Mutating a nanobody against a Cyclobacteriaceae DUF4296 protein

The surface in question was a mostly helical face of a DUF4296 domain-containing protein from Cyclobacteriaceae, where aliphatic and aromatic side chains lay among acidic ones. The binder was a 126-residue nanobody, numbered here sequentially along its chain. All structures and binding effects below were predicted by computation, and none was measured.

Target sequence: MKYLSIAIACLFGTFSCAKNNEAEGILSEDTMVNILVDIHLTEGFVQSLSIPYDSTKVLYPILEKRIFEKHGVPDSVYIKSLEFYLRDAAKMEYLYERTIDSLSVKEKEAQQNQQP

Starting nanobody: QVQLVESGGGLVQAGGSLRLSCAASGNIFFLSIMGWYRQTPGSQRELVATIATSRKNNAGNTNYVDSVKGRFTISGDNAKNTVYLQMSSLKPEDTAVYYCNLGLLLLRSRPDLDYWGQGTQVTVSS

Folding the sequences together gives this model.
């Protein structure tokens, strides 16, 4: 009976299964990776444009705002989270490796789509 | 805090070469897009080149401003946490202070969140 009550509490405690970091205003590792991927894609896109350098400065605030709106996250929460993860170099390096892996898969898929 | 240390600037004749180095402190080298900017008095900092730095070091992640394409090459050395700018066929208009940038946060709308080196002078004499 005691163990059944504990099991029921765990089943109804879905917010306790959510990542504690998001509850404290720190984004989850998965959310961080998804945002980092979009940030890198945006940087590459802007750099590929044939527009004057000063015009890219006008463009970045618009594009970055859309990234944070897409993820439902203020830029301040992203910055706070990044600073939090930077305190653990091994974890932050792992997040960034996941980001680069995701970007590399997208690059390979684009190259394969060029093959008949 | 991140520290970036540039070196390799100096005086060179037109047509000459220089290699700039930027060493990043700590483990954050693998976490960023790094780049070089340059500035002349009375002007804003101009992007020169960028590279995505990671353990996997994706060669497709370099970018250059048009005025330096074919003359400048950006590269990384993961073992030294260092990015290089190889500058060849230098022209007097390349004369500037060159700044290393680390965009760990990649928020170009928030330049106060980018990390910058102290700058290194490059002077190209005619």
């Amino acid at each position: 009976m005691k163990y059944l009550s504990i099991a029921i509490a765990c089943l109804f405690g879905t917010f306790s299964c959510a990542k504690n970091n998001e509850a404290e205003g720190i984004l989850s590792e998965d959310t961080m990776v998804n945002i980092l991927v979009d940030i890198h894609l945006t940087e590459g896109f802007v750099q590929s444009l044939s527009i004057p350098y000063d015009s890219t400065k006008v463009l970045y605030p618009i594009l970055e705002k859309r990234i944070f709106e897409k993820h439902g996250v203020p830029d301040s929460v992203y910055i706070k989270s990044l600073e939090f993860y930077l305190r653990d170099a091994a974890k932050m390096e792992y997040l960034y490796e996941r980001t680069i892996d995701s970007l590399s898969v997208k690059e390979k898929e684009a190259q394969q789509n060029q093959q008949p | 805090q991140v520290q970036l240390v540039e070196s390799g600037g100096g005086l060179v004749q037109a047509g000459g070469s220089l290699r700039l180095s930027c060493a990043a402190s700590g483990n954050i080298f693998f976490l960023s897009i790094m780049g070089w900017y340059r500035q002349t008095p009375g002007s804003q900092r101009e992007l020169v080149a960028t590279i995505a730095t990671s353990r996997k070091n994706n060669a497709g992640n370099t970018n250059y401003v048009d005025s330096v394409k074919g003359r400048f090459t950006i590269s990384g050395d993961n073992a030294k946490n260092t990015v290089y700018l190889q500058m060849s066929s230098l022209k007097p208009e390349d004369t500037a202070v060159y700044y290393c940038n680390l965009g760990l946060l990649l928020l170009r709308s928030r330049p106060d969140l980018d990390y910058w080196g102290q700058g290194t002078q490059v002077t190209v004499s005619s």

A script chose the mutations, and each mutant was built on and compared with the incumbent, the best design up to that point. Mutated positions always belong to the nanobody. The first incumbent was the starting sequence, which could not be placed reliably on the target.

Thr50Arg, in CDR2, was predicted to be tolerated, ranking about level with the start. It replaced a small polar side chain with a long cationic one, but the docking stayed uncertain, so there were no dependable contacts to compare. It was not kept.

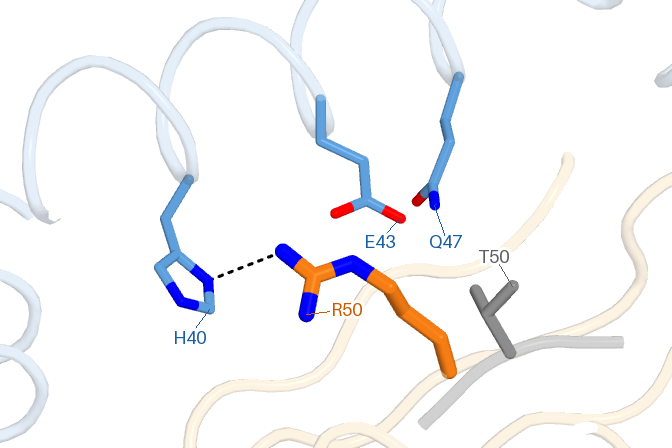
Thr50Arg near target His40, Glu43 and Gln47, with the old side chain in gray, the new one in orange and target residues in blue. These views use one predicted model apiece and draw its polar contacts as dashes; the text goes by what most predictions agree on, which may be fewer bonds.

Arg55His in CDR2, together with Ser109Lys in CDR3, underperformed in silico. The pair removed a positive charge from one loop and added one to another. Neither mutant nor incumbent had a trustworthy binding mode, so contacts could not explain the drop.

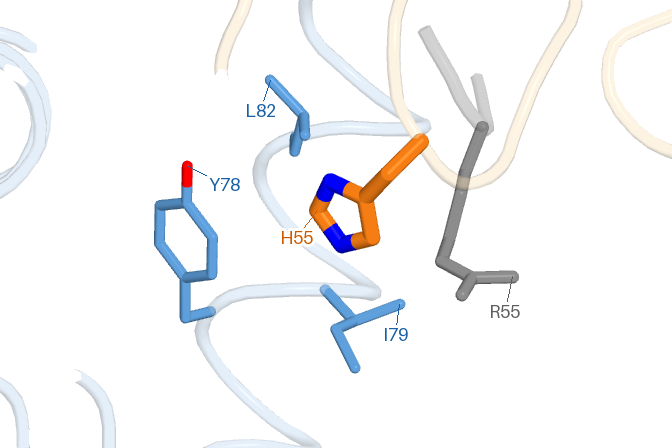
Arg55His with target Tyr78, Ile79 and Leu82, the old binder overlaid on the new pose.

With Ser32Ile in CDR1 and Leu107Ile in CDR3, computed binding was essentially unchanged. One mutation added hydrophobic bulk and the other moved a branch point. The nanobody's placement remained unresolved, and the starting sequence stayed the incumbent.

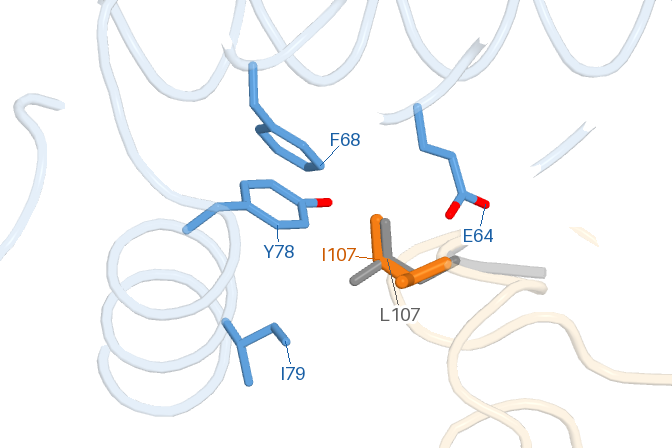
Leu107Ile with target Glu64, Phe68, Tyr78 and Ile79.

Asn57Thr in CDR2 plus Leu105Tyr in CDR3 was predicted to improve binding greatly, and a well-defined complex appeared. Tyr105 lay against target Ile79, Leu82 and Glu83, hydrogen-bonded to Glu83, and reached target Tyr78 through a backbone hydrogen bond. A ring with a polar tip plausibly suited this hydrophobic patch with an acid at its edge. Thr57 made no consistent contact, which pointed toward the tyrosine, although the two were not separated here. Both were carried forward.

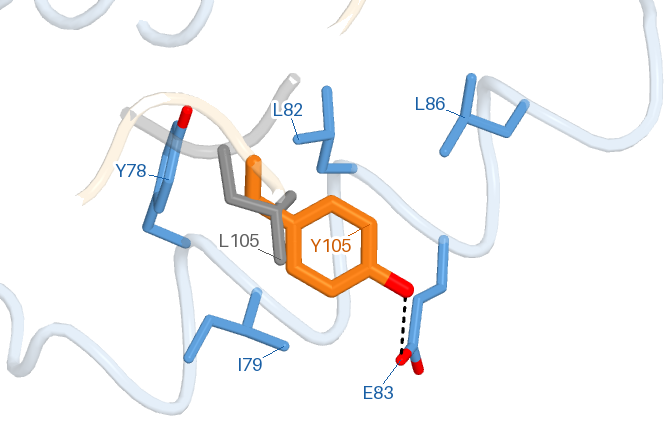
Leu105Tyr with target Tyr78, Ile79, Leu82, Glu83 and Leu86.

Phe30Ser in CDR1 with Leu106Thr in CDR3 sent computed binding sharply down. Leu106 had rested on target His40, whereas the smaller threonine only grazed it and nearby residues. Phe30 had held no stable contact, and Ser30 merely brushed target Tyr96. The nanobody shifted, gaining a contact between its Leu107 and target Ile39 but losing those its Gln44, Asp114 and Trp116 made with target Asp54 and Tyr53. Lost hydrophobic bulk may have unseated it, though either mutation could have been responsible.

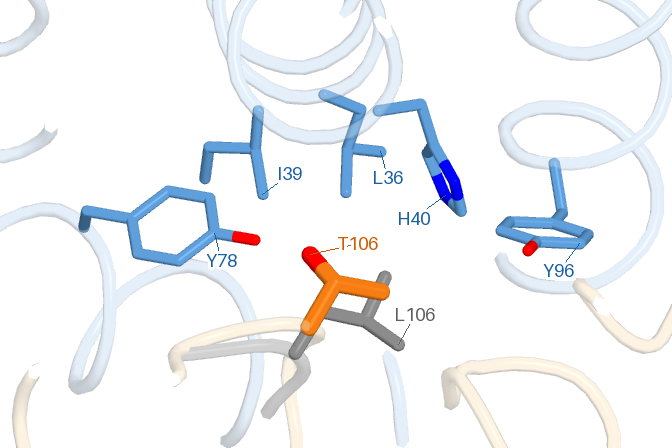
Leu106Thr with target Leu36, Ile39, His40, Tyr78 and Tyr96.

Leu31Tyr in CDR1 and Ser109Thr in CDR3 were together predicted to be very damaging. Leu31 had touched target Met92, and the tyrosine extended this to Leu86 and Tyr96 while hydrogen-bonding to Glu93. Thr109 kept the serine's contacts with target Pro61 and Glu64, hydrogen bonds included, and added Tyr60. Nanobody Arg55 and Lys56 also engaged target Glu93. These richer contacts did not explain the loss, and the pair was dropped.

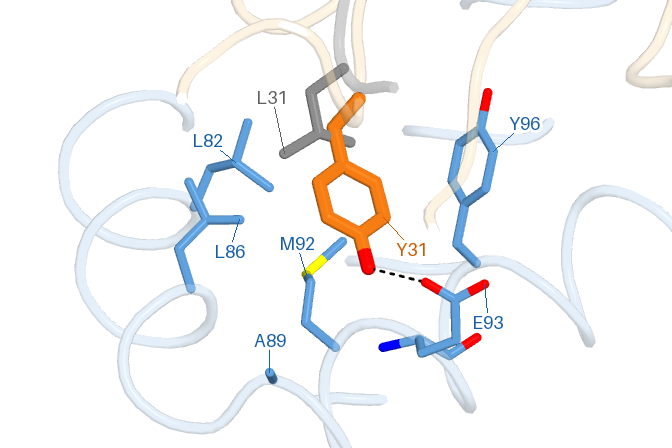
Leu31Tyr with target Leu82, Leu86, Ala89, Met92, Glu93 and Tyr96.

Tyr105Lys, alone in CDR3, was predicted to impair binding severely. The tyrosine's contacts with target Tyr78, Ile79, Leu82 and Glu83 gave way to a complex that could no longer be modelled reliably. Lysine might have paired with Glu83, but a flexible charged chain was presumably a poor substitute for a ring on the hydrophobic part of the patch. Thr57 was still present, so it was not sufficient to hold the binding mode.

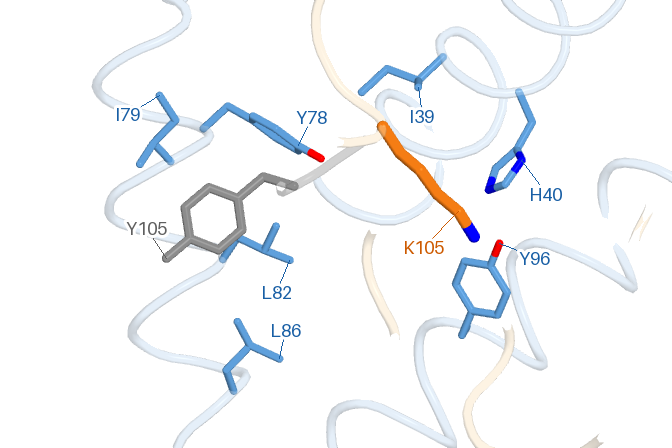
Tyr105Lys overlaid on the earlier design's pose, with target Ile39, His40, Tyr78, Ile79, Leu82, Leu86 and Tyr96.

The single CDR3 mutation Leu106Tyr outperformed the incumbent in silico. Where leucine had met target His40 alone, tyrosine spread across Leu36, His40 and Tyr96, suggesting that a broad ring filled this site better. Elsewhere, nanobody Arg55 picked up target Ala89 and Ser109 picked up Tyr60, while Gln44 let go of target Asp54. This mutant became the incumbent.

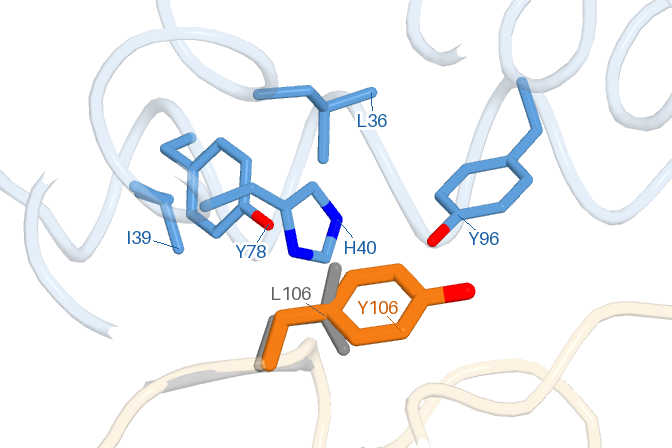
Leu106Tyr with target Leu36, Ile39, His40, Tyr78 and Tyr96.

Thr50Asp in CDR2 combined with Asp114Val in CDR3 was predicted to be advantageous. Thr50 had touched and hydrogen-bonded to target Gln47, whereas Asp50 sat near the like-charged target Glu43. Val114 traded the aspartate's hydrogen bond to target Tyr53 for a glancing contact, and nanobody Asn63 lost its hydrogen bond to Gln47. Nothing in these contacts accounted for the gain, nor could either mutation be credited alone. Both were carried forward.

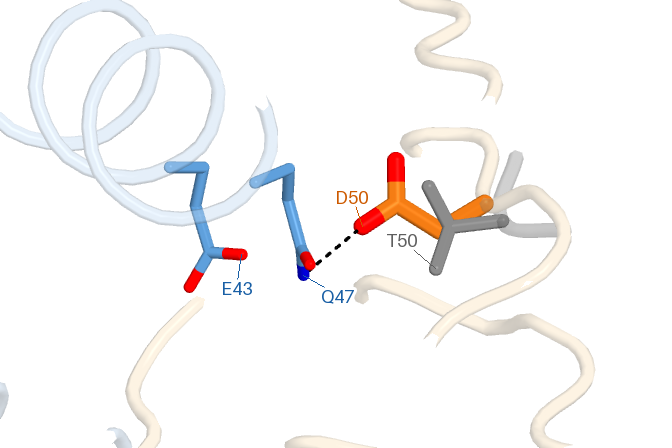
Thr50Asp with target Glu43 and Gln47.

Computed binding went down with Asp50Arg in CDR2. The arginine replaced the like-charge pairing with a salt bridge to target Glu43 and also leaned on Gln47. Nanobody Asn63 regained its hydrogen bond and Leu107 reached target Glu64, while Arg55 lost touch with target Glu93. The contacts alone would have suggested a gain. Possibly a second arginine was unhelpful because nanobody Arg108 already paired with Glu43. Asp50 stayed.

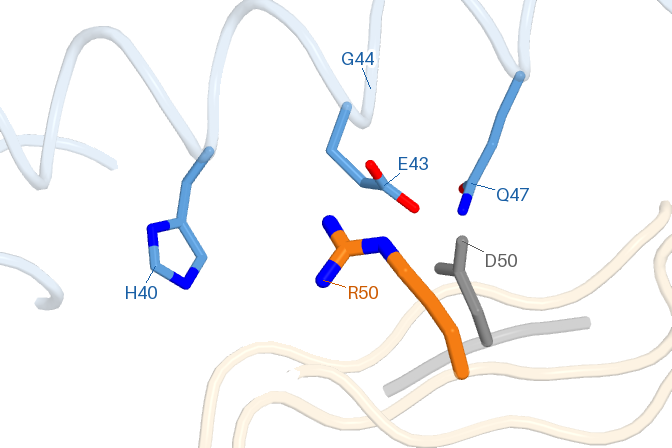
Asp50Arg with target His40, Glu43, Gly44 and Gln47.

Phe30Gly in CDR1 with Tyr105Lys in CDR3 underperformed badly in silico. In the incumbent, Phe30 lay on target Leu86, next to the patch that Tyr105 covered. Without the two rings, no dependable complex emerged. Since Tyr105Lys had done the same by itself earlier, this said little about the glycine.

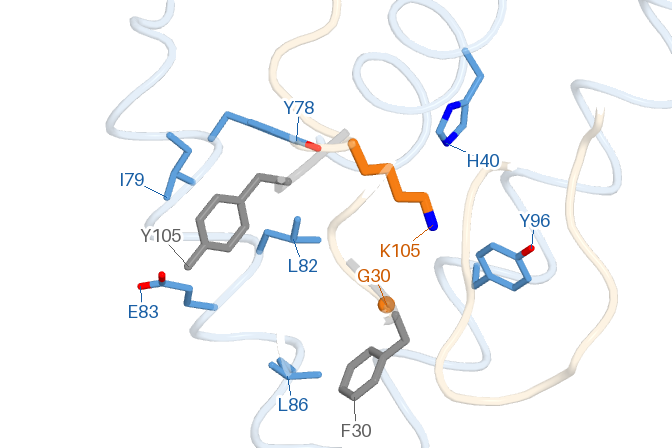
Tyr105Lys and Phe30Gly overlaid on the earlier design's pose, with target His40, Tyr78, Ile79, Leu82, Glu83, Leu86 and Tyr96.

Ile33Gly in CDR1 and Leu107Phe in CDR3 were predicted to impair binding heavily. Ile33 had leaned on target Glu43, and Leu107 had nestled among target Ile39, Phe68, Tyr78 and Ile79. The mutant's position on the target became uncertain. Phenylalanine may have been too large for that pocket, or glycine may have loosened CDR1, and the pair could not distinguish these explanations.

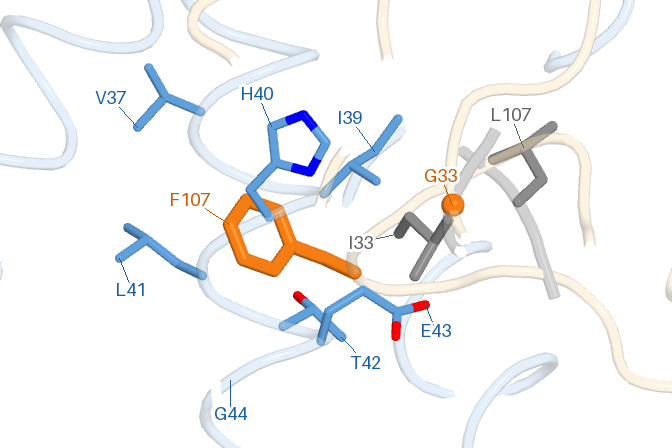
Leu107Phe and Ile33Gly overlaid on the earlier design's pose, with target Val37, Ile39, His40, Leu41, Thr42, Glu43 and Gly44.

For Tyr105Ala with Tyr106Phe, both in CDR3, computed binding fell steeply. Ala105 retained the backbone hydrogen bond to target Tyr78 but lost the contacts with Ile79, Leu82 and Glu83. Phe106 still covered target Leu36 and His40 and also met Tyr96. The missing ring at 105 was therefore the likelier cause, though a role for the hydroxyl at 106 could not be excluded.

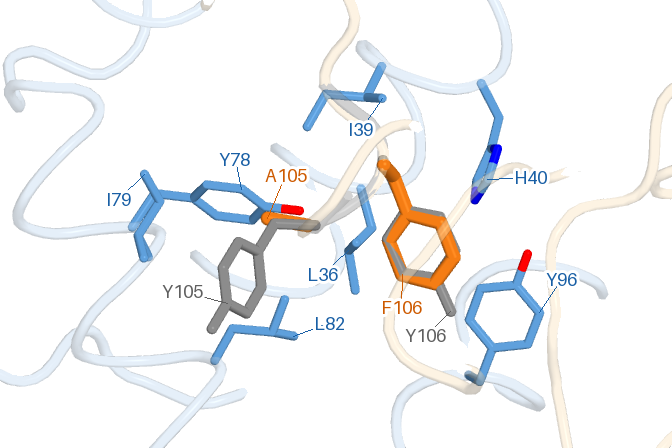
Tyr106Phe and Tyr105Ala with target Leu36, Ile39, His40, Tyr78, Ile79, Leu82 and Tyr96.

Arg108Lys in CDR3 was predicted to be highly damaging. Arg108 had lain along target Glu43 and Tyr60, with a salt bridge to Glu43 and a backbone hydrogen bond to Glu64. The lysine found no lasting partner, and the nanobody docked differently. Because the charge was conserved, the site probably depended on arginine's reach and its flat guanidinium group, which can engage a carboxylate while lying against a ring.

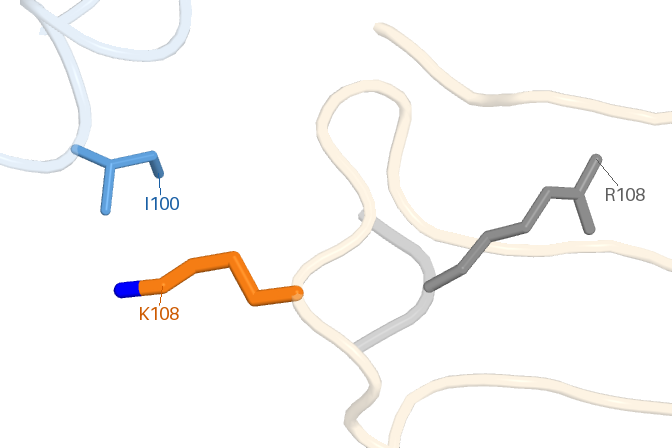
Arg108Lys with target Ile100, the old binder overlaid on the new pose.

The CDR3 pair Tyr105Arg and Tyr106Ala fell far short of the incumbent in silico. The nanobody adopted another binding mode, in which Arg105 left the patch around target Ile79 for a salt bridge with Glu43, and Ala106 touched target Ile39 instead of Leu36 and His40. The new ion pair apparently could not make up for removing both rings.

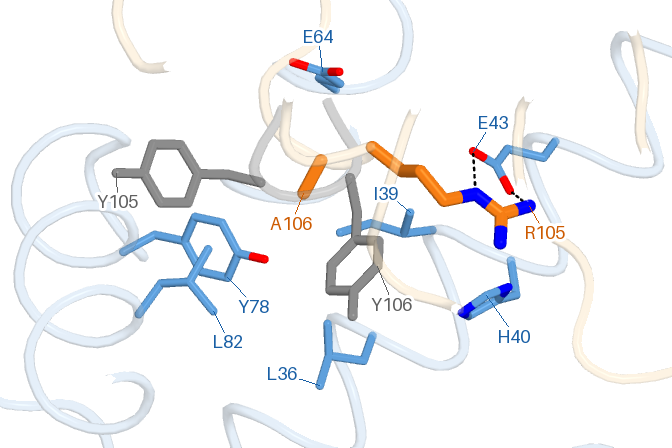
Tyr106Ala and Tyr105Arg with target Leu36, Ile39, His40, Glu43, Glu64, Tyr78 and Leu82.

Asn58Trp in CDR2 lowered computed binding by a wide margin. Neither residue made persistent contact with the target. Nanobody Arg55 lost target Glu93 and Gln44 gained a hydrogen bond to target Asp54, which hardly explained so large a drop. The bulky indole may have disturbed the loop's conformation.

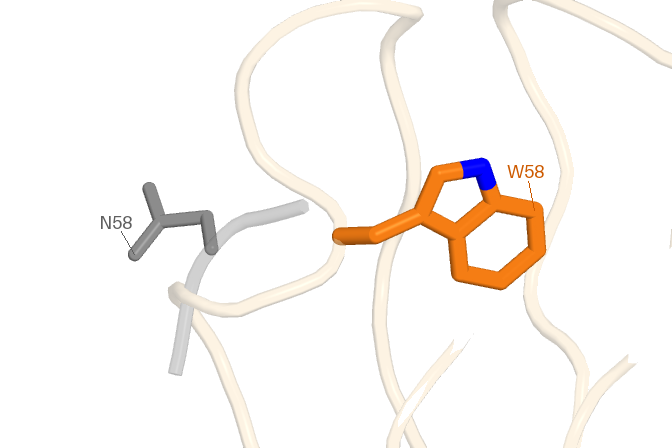
Asn58Trp, with the old binder overlaid on the new pose and no target residue close enough to draw.

The best design overall carried Thr50Asp, Asn57Thr, Leu105Tyr, Leu106Tyr and Asp114Val. It had a confidently modelled interface and was predicted to bind far better than the start.

Final nanobody: QVQLVESGGGLVQAGGSLRLSCAASGNIFFLSIMGWYRQTPGSQRELVADIATSRKTNAGNTNYVDSVKGRFTISGDNAKNTVYLQMSSLKPEDTAVYYCNLGLYYLRSRPDLVYWGQGTQVTVSS

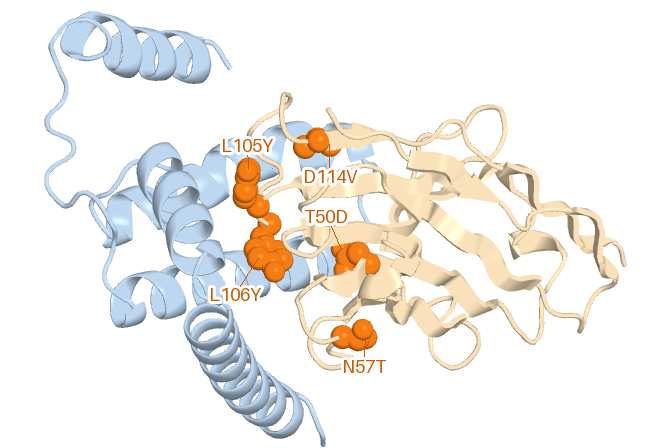
The whole final complex, with the target in pale blue, the nanobody in pale orange and side chains that differ from the start as orange spheres.

For this target, the predictions favored an interface centered on CDR3. The best-supported choices were tyrosine at 105, for target Ile79, Leu82 and Glu83; an aromatic ring at 106, for target Leu36 and His40; and arginine at 108, for target Glu43 and Tyr60. Leu107 filled the hydrophobic pocket and Ser109 hydrogen-bonded to target Glu64, though neither was tested alone. In supporting roles, nanobody Phe30 and Leu31 covered target Leu86, Lys56 and Arg110 paired with target Glu97 and Asp75, and framework Tyr37, Arg45 and Trp116 held target Tyr53.

The predictions argued against small or cationic residues at 105, lysine at 108 and tryptophan at 58. They also preferred aspartate to arginine at 50, so even on this acidic surface, an added salt bridge did not guarantee better computed binding.